Mutating a nanobody against an arsenate reductase

The starting design is a nanobody (VHH) modelled against an arsenate reductase from unclassified Xanthomonadales. All structures and binding outcomes here are computed predictions, not measurements.

Target: MRANDQPPVEMFGLEHCDTCKKARKWLATAGIAVRFSDYRQQPIAGEQLKAWGTELGWEALVNRSGTTWRNLLPQRQHPGTAAEYVLLVRENPSLLRRPILLVDGKVTLGFSHGLYEKLFA

Starting nanobody: QVQLVESGGGLVQAGGSLRLSCAASGSSFIIIGDGWYRQAPGKERELVAAITGPGKINYADSVKGRFTISRDNAKNTVYLQMNSLKPEDTAVYYCNFDLIPLDSGDDYVNDYWGKGTPVTVSS

Predicted starting complex, target first:
């Protein structure tokens, strides 16, 4: 039994990412404790990335519209398998959209004030 | 570019029902949150109901048991079924989507608002 009925909150992101900083500030202001993991320093397990890719879709999880994607060799821009996506994210952590928030085991991608207001309402 | 189309408002007698709908259309995006807000004259806008991420649903205490939010992912449409309506439910109702645009290099979640649908509940 927990002394506090609040579900555990875990966030994956990059420590110096502005959006991750904004999300963490929002949670702190709301009095919500969060365990933050920087996935450049502590890479996310491949099995976990595959699970999120299946649940959310790889197009949601991996940013294909930014500079990092555009700078990939052309043949790398057409991944055909989950394993290929995992490798791309491992080699280029900035491709992974962030923050990734887990609340009671349920994943939410991205941050805005409105999104978190709805999520923790 | 994303457009929101709301429908279903109007005038209804107390105890009646209305179903609001709001469809998101436009360029490529992923919906990561949606909901309904309302604003009565002289009051601040308040959250009525929301769906986020993996399907977590929240309701304002004042509407629990009377209102039901749902989403049709194939149509990118969110609904608010409003039953047992009271004069206190009179407001302009706004749909709201949190979206990730897929055709932009930005990682920011963009938040889109409907123009508002008036609901009047007569006593």
């Amino acid at each position: 039994m927990r002394a506090n009925d609040q579900p555990p909150v875990e966030m994956f992101g990059l420590e110096h990412c502005d959006t991750c900083k904004k999300a963490r500030k929002w949670l702190a202001t709301a009095g919500i404790a969060v365990r933050f993991s920087d996935y450049r320093q502590q890479p996310i397990a491949g099995e976990q990335l595959k699970a999120w890719g299946t649940e959310l879709g790889w197009e949601a999880l991996v940013n294909r519209s930014g500079t990092t994607w555009r700078n990939l060799l052309p043949q790398r821009q057409h991944p055909g398998t989950a394993a290929e996506y995992v490798l791309l994210v491992r080699e280029n952590p900035s491709l992974l959209r962030r923050p990734i928030l887990l609340v009671d085991g349920k994943v939410t991608l991205g941050f805005s004030h409105g999104l978190y207001e709805k999520l923790f309402a | 570019q994303v457009q929101l189309v709301e429908s279903g408002g109007g005038l209804v007698q107390a105890g009646g029902s209305l179903r609001l709908s709001c469809a998101a259309s436009g360029s490529s995006f992923i919906i990561i949150g949606d909901g309904w807000y309302r604003q009565a004259p002289g009051k601040e806008r308040e959250l009525v109901a929301a769906i986020t991420g993996p399907g977590k649903i929240n309701y304002a205490d004042s509407v629990k048991g009377r209102f039901t939010i749902s989403r049709d992912n194939a149509k990118n449409t969110v609904y608010l079924q409003m039953n047992s309506l009271k004069p206190e439910d009179t407001a302009v109702y706004y749909c709201n989507f949190d979206l990730i645009p897929l055709d932009s290099g930005d990682d920011y979640v963009n938040d889109y608002w409907g123009k508002g649908t008036p609901v009047t509940v007569s006593s």

Residues are numbered sequentially along each chain, without an antibody numbering scheme.

The nanobody gathers around a target helix bearing L115, K118 and L119. Binder L47, A50, T52, N96 and D98 surround K118, while K56 and N58 hydrogen-bond to the helix backbone. CDR3 extends across the target's loops, where binder D107 pairs with target R97 and R98. Each candidate is compared with the template, the best design so far.

1. N96->G + V109->I, both in CDR3, scores far below the template. The original N96 hydrogen-bonds to target K118, and V109 rests against target G110, F111 and S112. Glycine removes a polar partner and isoleucine adds bulk, but the candidate has no reliable pose, and either could be responsible.

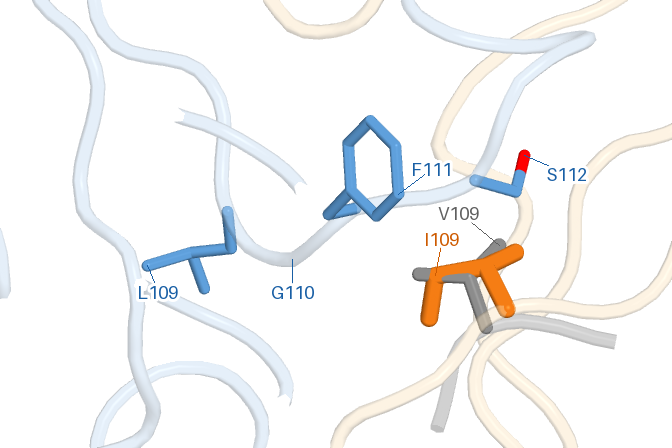
V109->I beside target G110, F111 and S112, with the old side chain gray, the new one orange and the target blue. Only one of the repeated predictions is pictured each time, with dashes for its possible hydrogen bonds; only those that persist from model to model count as bonds in the text.

2. I32->Y + D98->Q, in CDR1 and CDR3, is far inferior by the score. Both original residues lean on target L115, and D98 forms a salt bridge with target K118 that neutral glutamine cannot make. No trustworthy pose emerges to separate the effects.

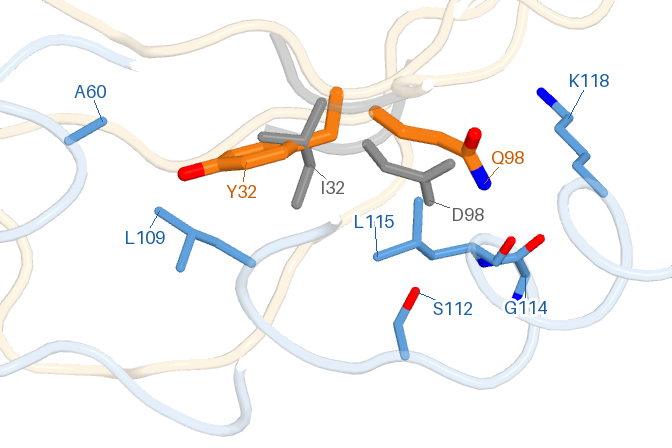
I32->Y and D98->Q near target L115 and K118.

3. D103->G in CDR3 scores about level, so the template stays. The aspartate only grazes target S65. Glycine gains a backbone hydrogen bond to it while binder L102 loses one, apparently an even trade.

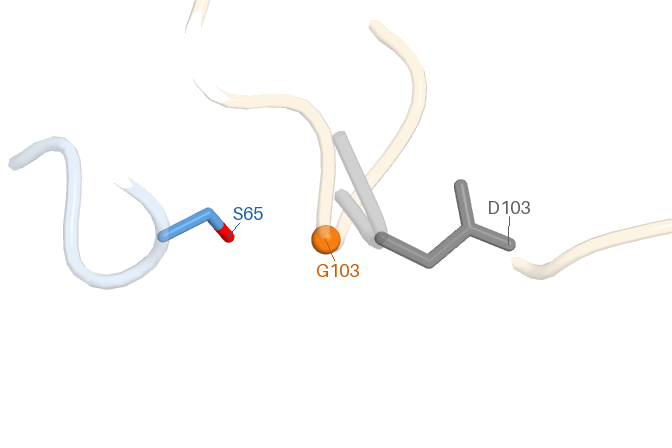
D103->G next to target S65.

4. With G33->K + I100->G, the score falls far below the template's. Lysine puts a long, charged chain where CDR1 skims target L115, and glycine removes CDR3's packing against target R97 and L109. The model cannot place this candidate with confidence.

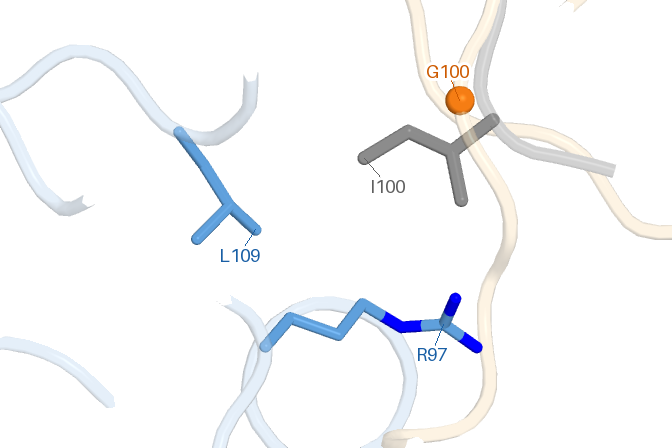
I100->G, overlaid on the template's pose, with target R97 and L109.

5. P54->Q in CDR2 is inferior by the score. Proline makes little contact, whereas glutamine lies against target K106 and V107 and hydrogen-bonds to the V107 backbone. Binder T52, however, loses its packing on target K118, which may offset the gain in this template.

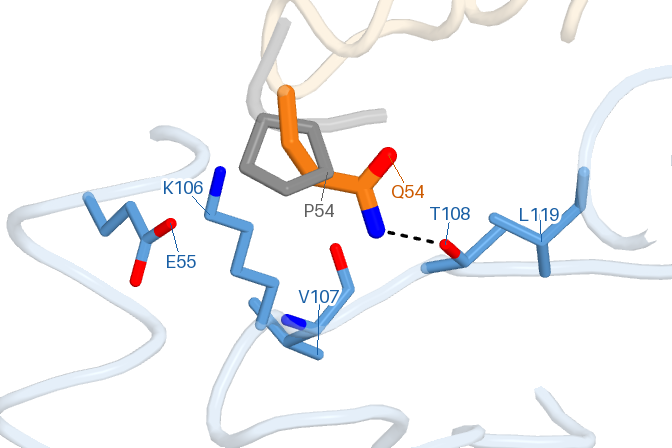
P54->Q near target E55, K106 and V107.

6. P54->H + D103->L scores below the template. Histidine makes the same contacts as glutamine, and binder T52 again comes off target K118. Leucine in CDR3 only brushes target S65, to which binder S104 loses its backbone hydrogen bond.

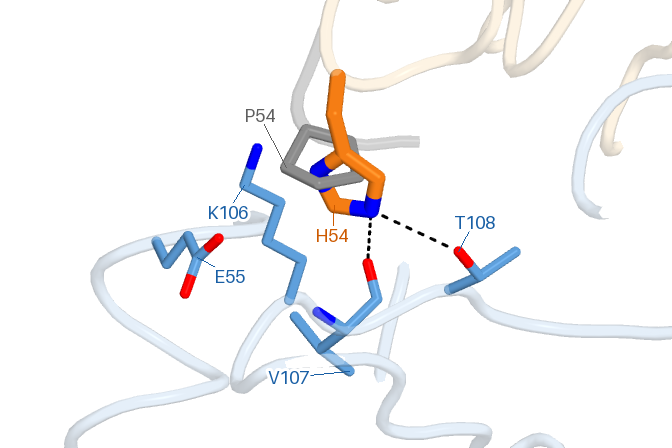
P54->H near target E55, K106 and V107.

7. D34->Y in CDR1 scores above the template and replaces it. Neither side chain has much contact with target K118, so the benefit seems indirect. Binder Y37 now packs against K118, T52 against target L115, and N58 adds a hydrogen bond to the target's L119 backbone. Binder Y37 and S104 lose their hydrogen bonds to target E117 and S65, respectively.

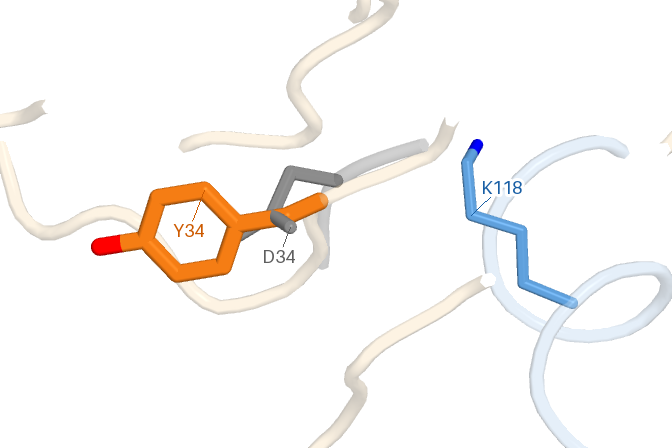
D34->Y beside target K118.

8. L102->F in CDR3 is inferior by the score. Both residues hydrogen-bond to target S65 through the backbone, and the aromatic ring adds no contact. The contacts leave this drop unexplained.

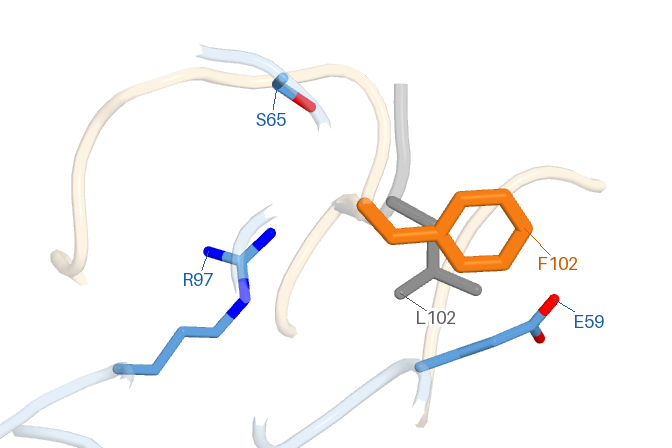
L102->F with target E59, S65 and R97.

9. G35->A in CDR1 scores below the template. Alanine, like glycine, scarcely reaches target K118, but binder Y37 and L47 both lose their packing on that lysine, and binder P54 shifts from target E55 to K106. Even one methyl group may disturb the fit here.

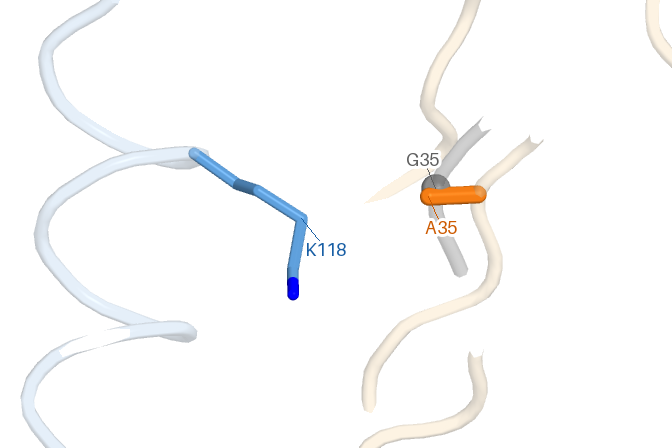
G35->A beside target K118.

10. N96->G + L102->H, both in CDR3, comes out far inferior by the score. In the template, N96 hydrogen-bonds to target K118 and the L102 backbone to target S65. Both candidates carrying G96 lack a credible pose, which suggests that the asparagine matters, though neither isolates it.

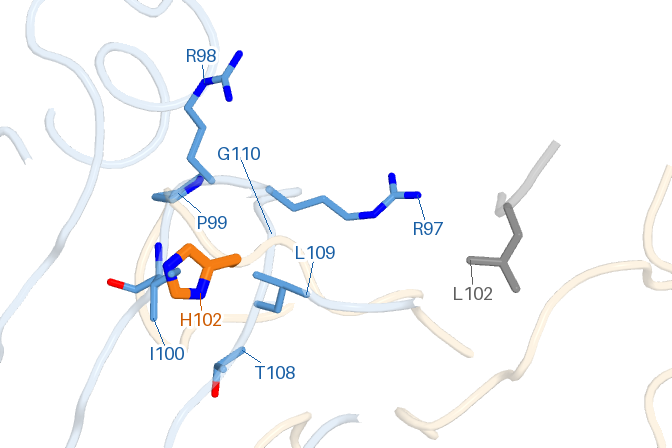
L102->H, overlaid on the template's pose, with target R97, R98 and L109.

11. P54->E in CDR2 scores below the template. Proline here nestles against target E55 and V107. Glutamate instead brings a negative charge close to E55, so repulsion is the likely cost.

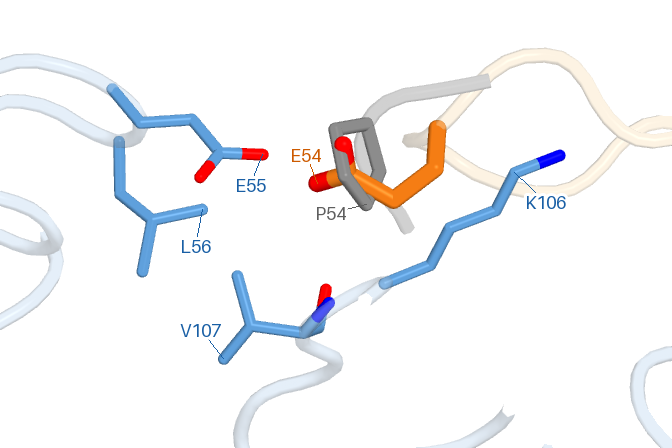
P54->E near target E55 and V107.

12. N58->L in CDR2 is far inferior by the score. Asparagine hydrogen-bonds to the backbone of target K118 and L119 and packs against target A121. Leucine is similar in size but its side chain cannot hydrogen-bond, and it hardly meets the target. Binder I32 and T52 also leave target L115, and binder P54 leaves E55. Gains at target S65 and T19 evidently do not compensate.

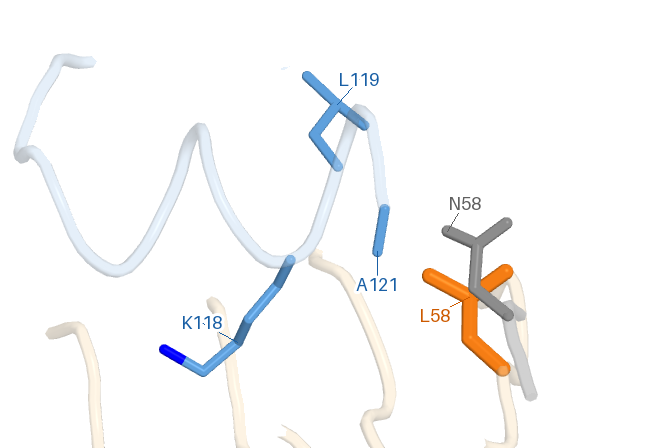
N58->L with target K118, L119 and A121.

13. K56->R + P101->D is superior by the score, and both mutations are carried forward. In CDR2, arginine keeps lysine's packing and backbone hydrogen bond at target L119 and adds a salt bridge to target D104. In CDR3, aspartate stays as marginal to target R97 as proline is. Binder Y37 trades target K118 for E117. The salt bridge is a plausible cause, but neither mutation is tested alone.

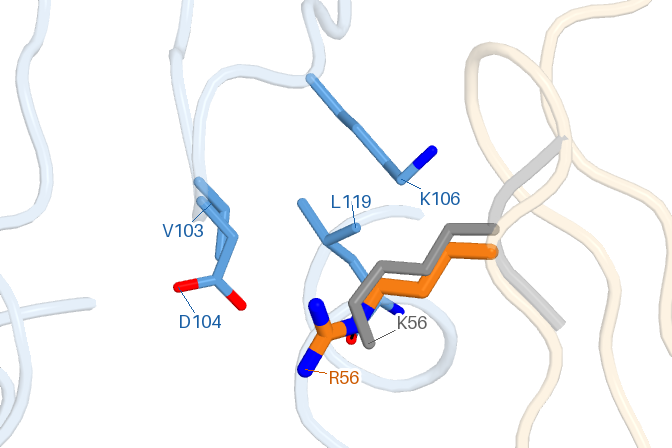
K56->R with target V103, D104 and L119.

14. I30->S in CDR1 scores below the template. Isoleucine covers target A60, which the small, polar serine hardly reaches, so lost hydrophobic contact probably explains the drop. Binder Y37 also swings back from target E117 to K118.

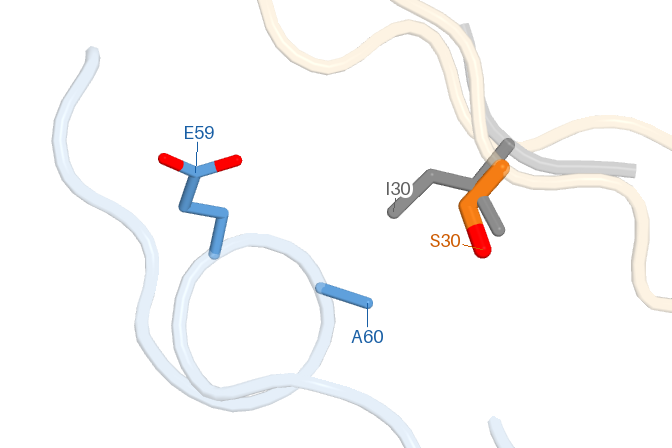
I30->S beside target E59 and A60.

15. A50->S + L102->V lands far below the template in score. Serine in CDR2 still sits against target K118, though it is more polar than alanine. The shorter valine in CDR3 keeps the backbone bond to target S65 but loses leucine's contact with target E59. Binder Y37 loses its bond to target E117. How the mutations share the cost is unclear.

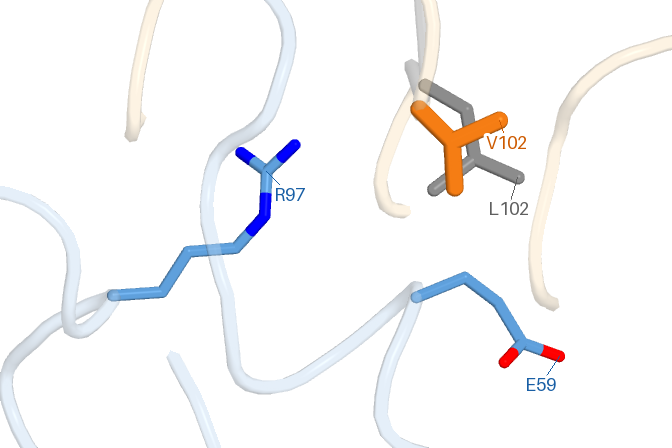
L102->V with target E59 and R97.

16. G33->A + P54->Q scores above the template and becomes the new one. Alanine in CDR1 only skirts target L115 and K118. Glutamine in CDR2 packs against target E55, L56 and V107, where proline meets E55 and K106. Binder R56 gains target V103, while T52 loses target K118 and L119 and Y37 loses target E117. Since P54->Q alone is inferior in candidate 5, its value seems to depend on A33, the intervening mutations, or both.

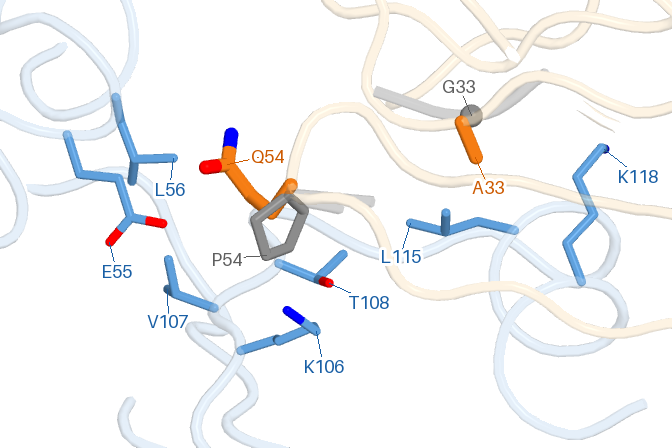
G33->A and P54->Q with target E55, L56, V107, L115 and K118.

17. I32->P + I100->F is far inferior by the score. Proline in CDR1 still contacts target L115, and phenylalanine in CDR3 extends beyond target R97 to L109 and G110. Yet binder D107 loses its hydrogen bond to target N63, and R56 comes off target V103. Proline's rigidity or the ring's bulk may distort the loops.

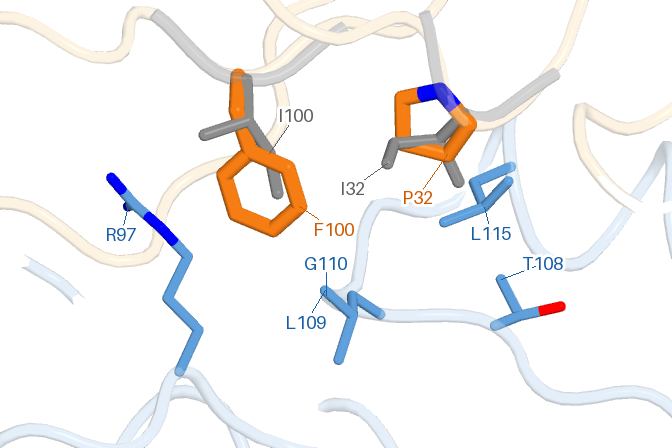
I32->P and I100->F with target R97, L109, G110 and L115.

18. Q54->A + N58->E, both in CDR2, scores far below the template. Alanine shortens the side chain lying on target E55, L56 and V107. Glutamate, unlike asparagine, cannot donate side-chain hydrogen bonds to the backbone of target K118 and L119. Without a dependable pose, the cause remains uncertain.

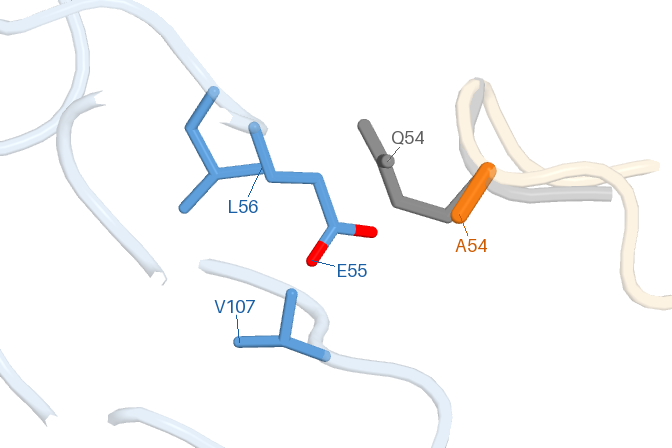
Q54->A, overlaid on the template's pose, with target E55, L56 and V107.

The best design is candidate 16, carrying G33->A + D34->Y + P54->Q + K56->R + P101->D. It scores far above the start, and its interface is predicted with confidence.

Final nanobody: QVQLVESGGGLVQAGGSLRLSCAASGSSFIIIAYGWYRQAPGKERELVAAITGQGRINYADSVKGRFTISRDNAKNTVYLQMNSLKPEDTAVYYCNFDLIDLDSGDDYVNDYWGKGTPVTVSS

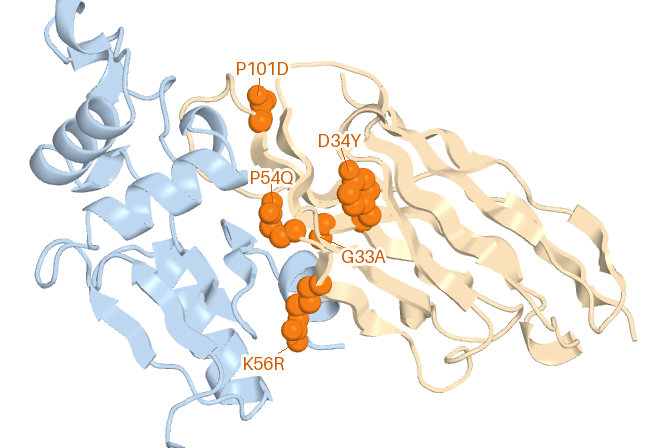
The final complex, with the target pale blue, the binder pale orange and side chains that differ from the start as orange spheres.

For this target, the predictions favor a close fit around the helix bearing L115, K118 and L119. Target K118 takes packing from binder L47 and A50, a hydrogen bond from N96 and an opposite charge from D98. The helix backbone suits a hydrogen-bond donor such as binder N58, and binder R56 also reaches target D104. Aliphatic binder I30 and I32 cover target A60 and L115. In CDR3, I100 and acidic D107 meet target R97, with D107 also pairing with R98, while V109 lies along target G110 to S112.

The predictions also favor binder Y34, apparently indirectly, and Q54 in the company of the other retained mutations. They argue against an acid facing target E55 and, in the binder, against leucine at 58, serine at 30, alanine at 35 and phenylalanine at 102. Above all, they disfavor gaining contacts elsewhere at the expense of the hydrogen bonds to the target helix.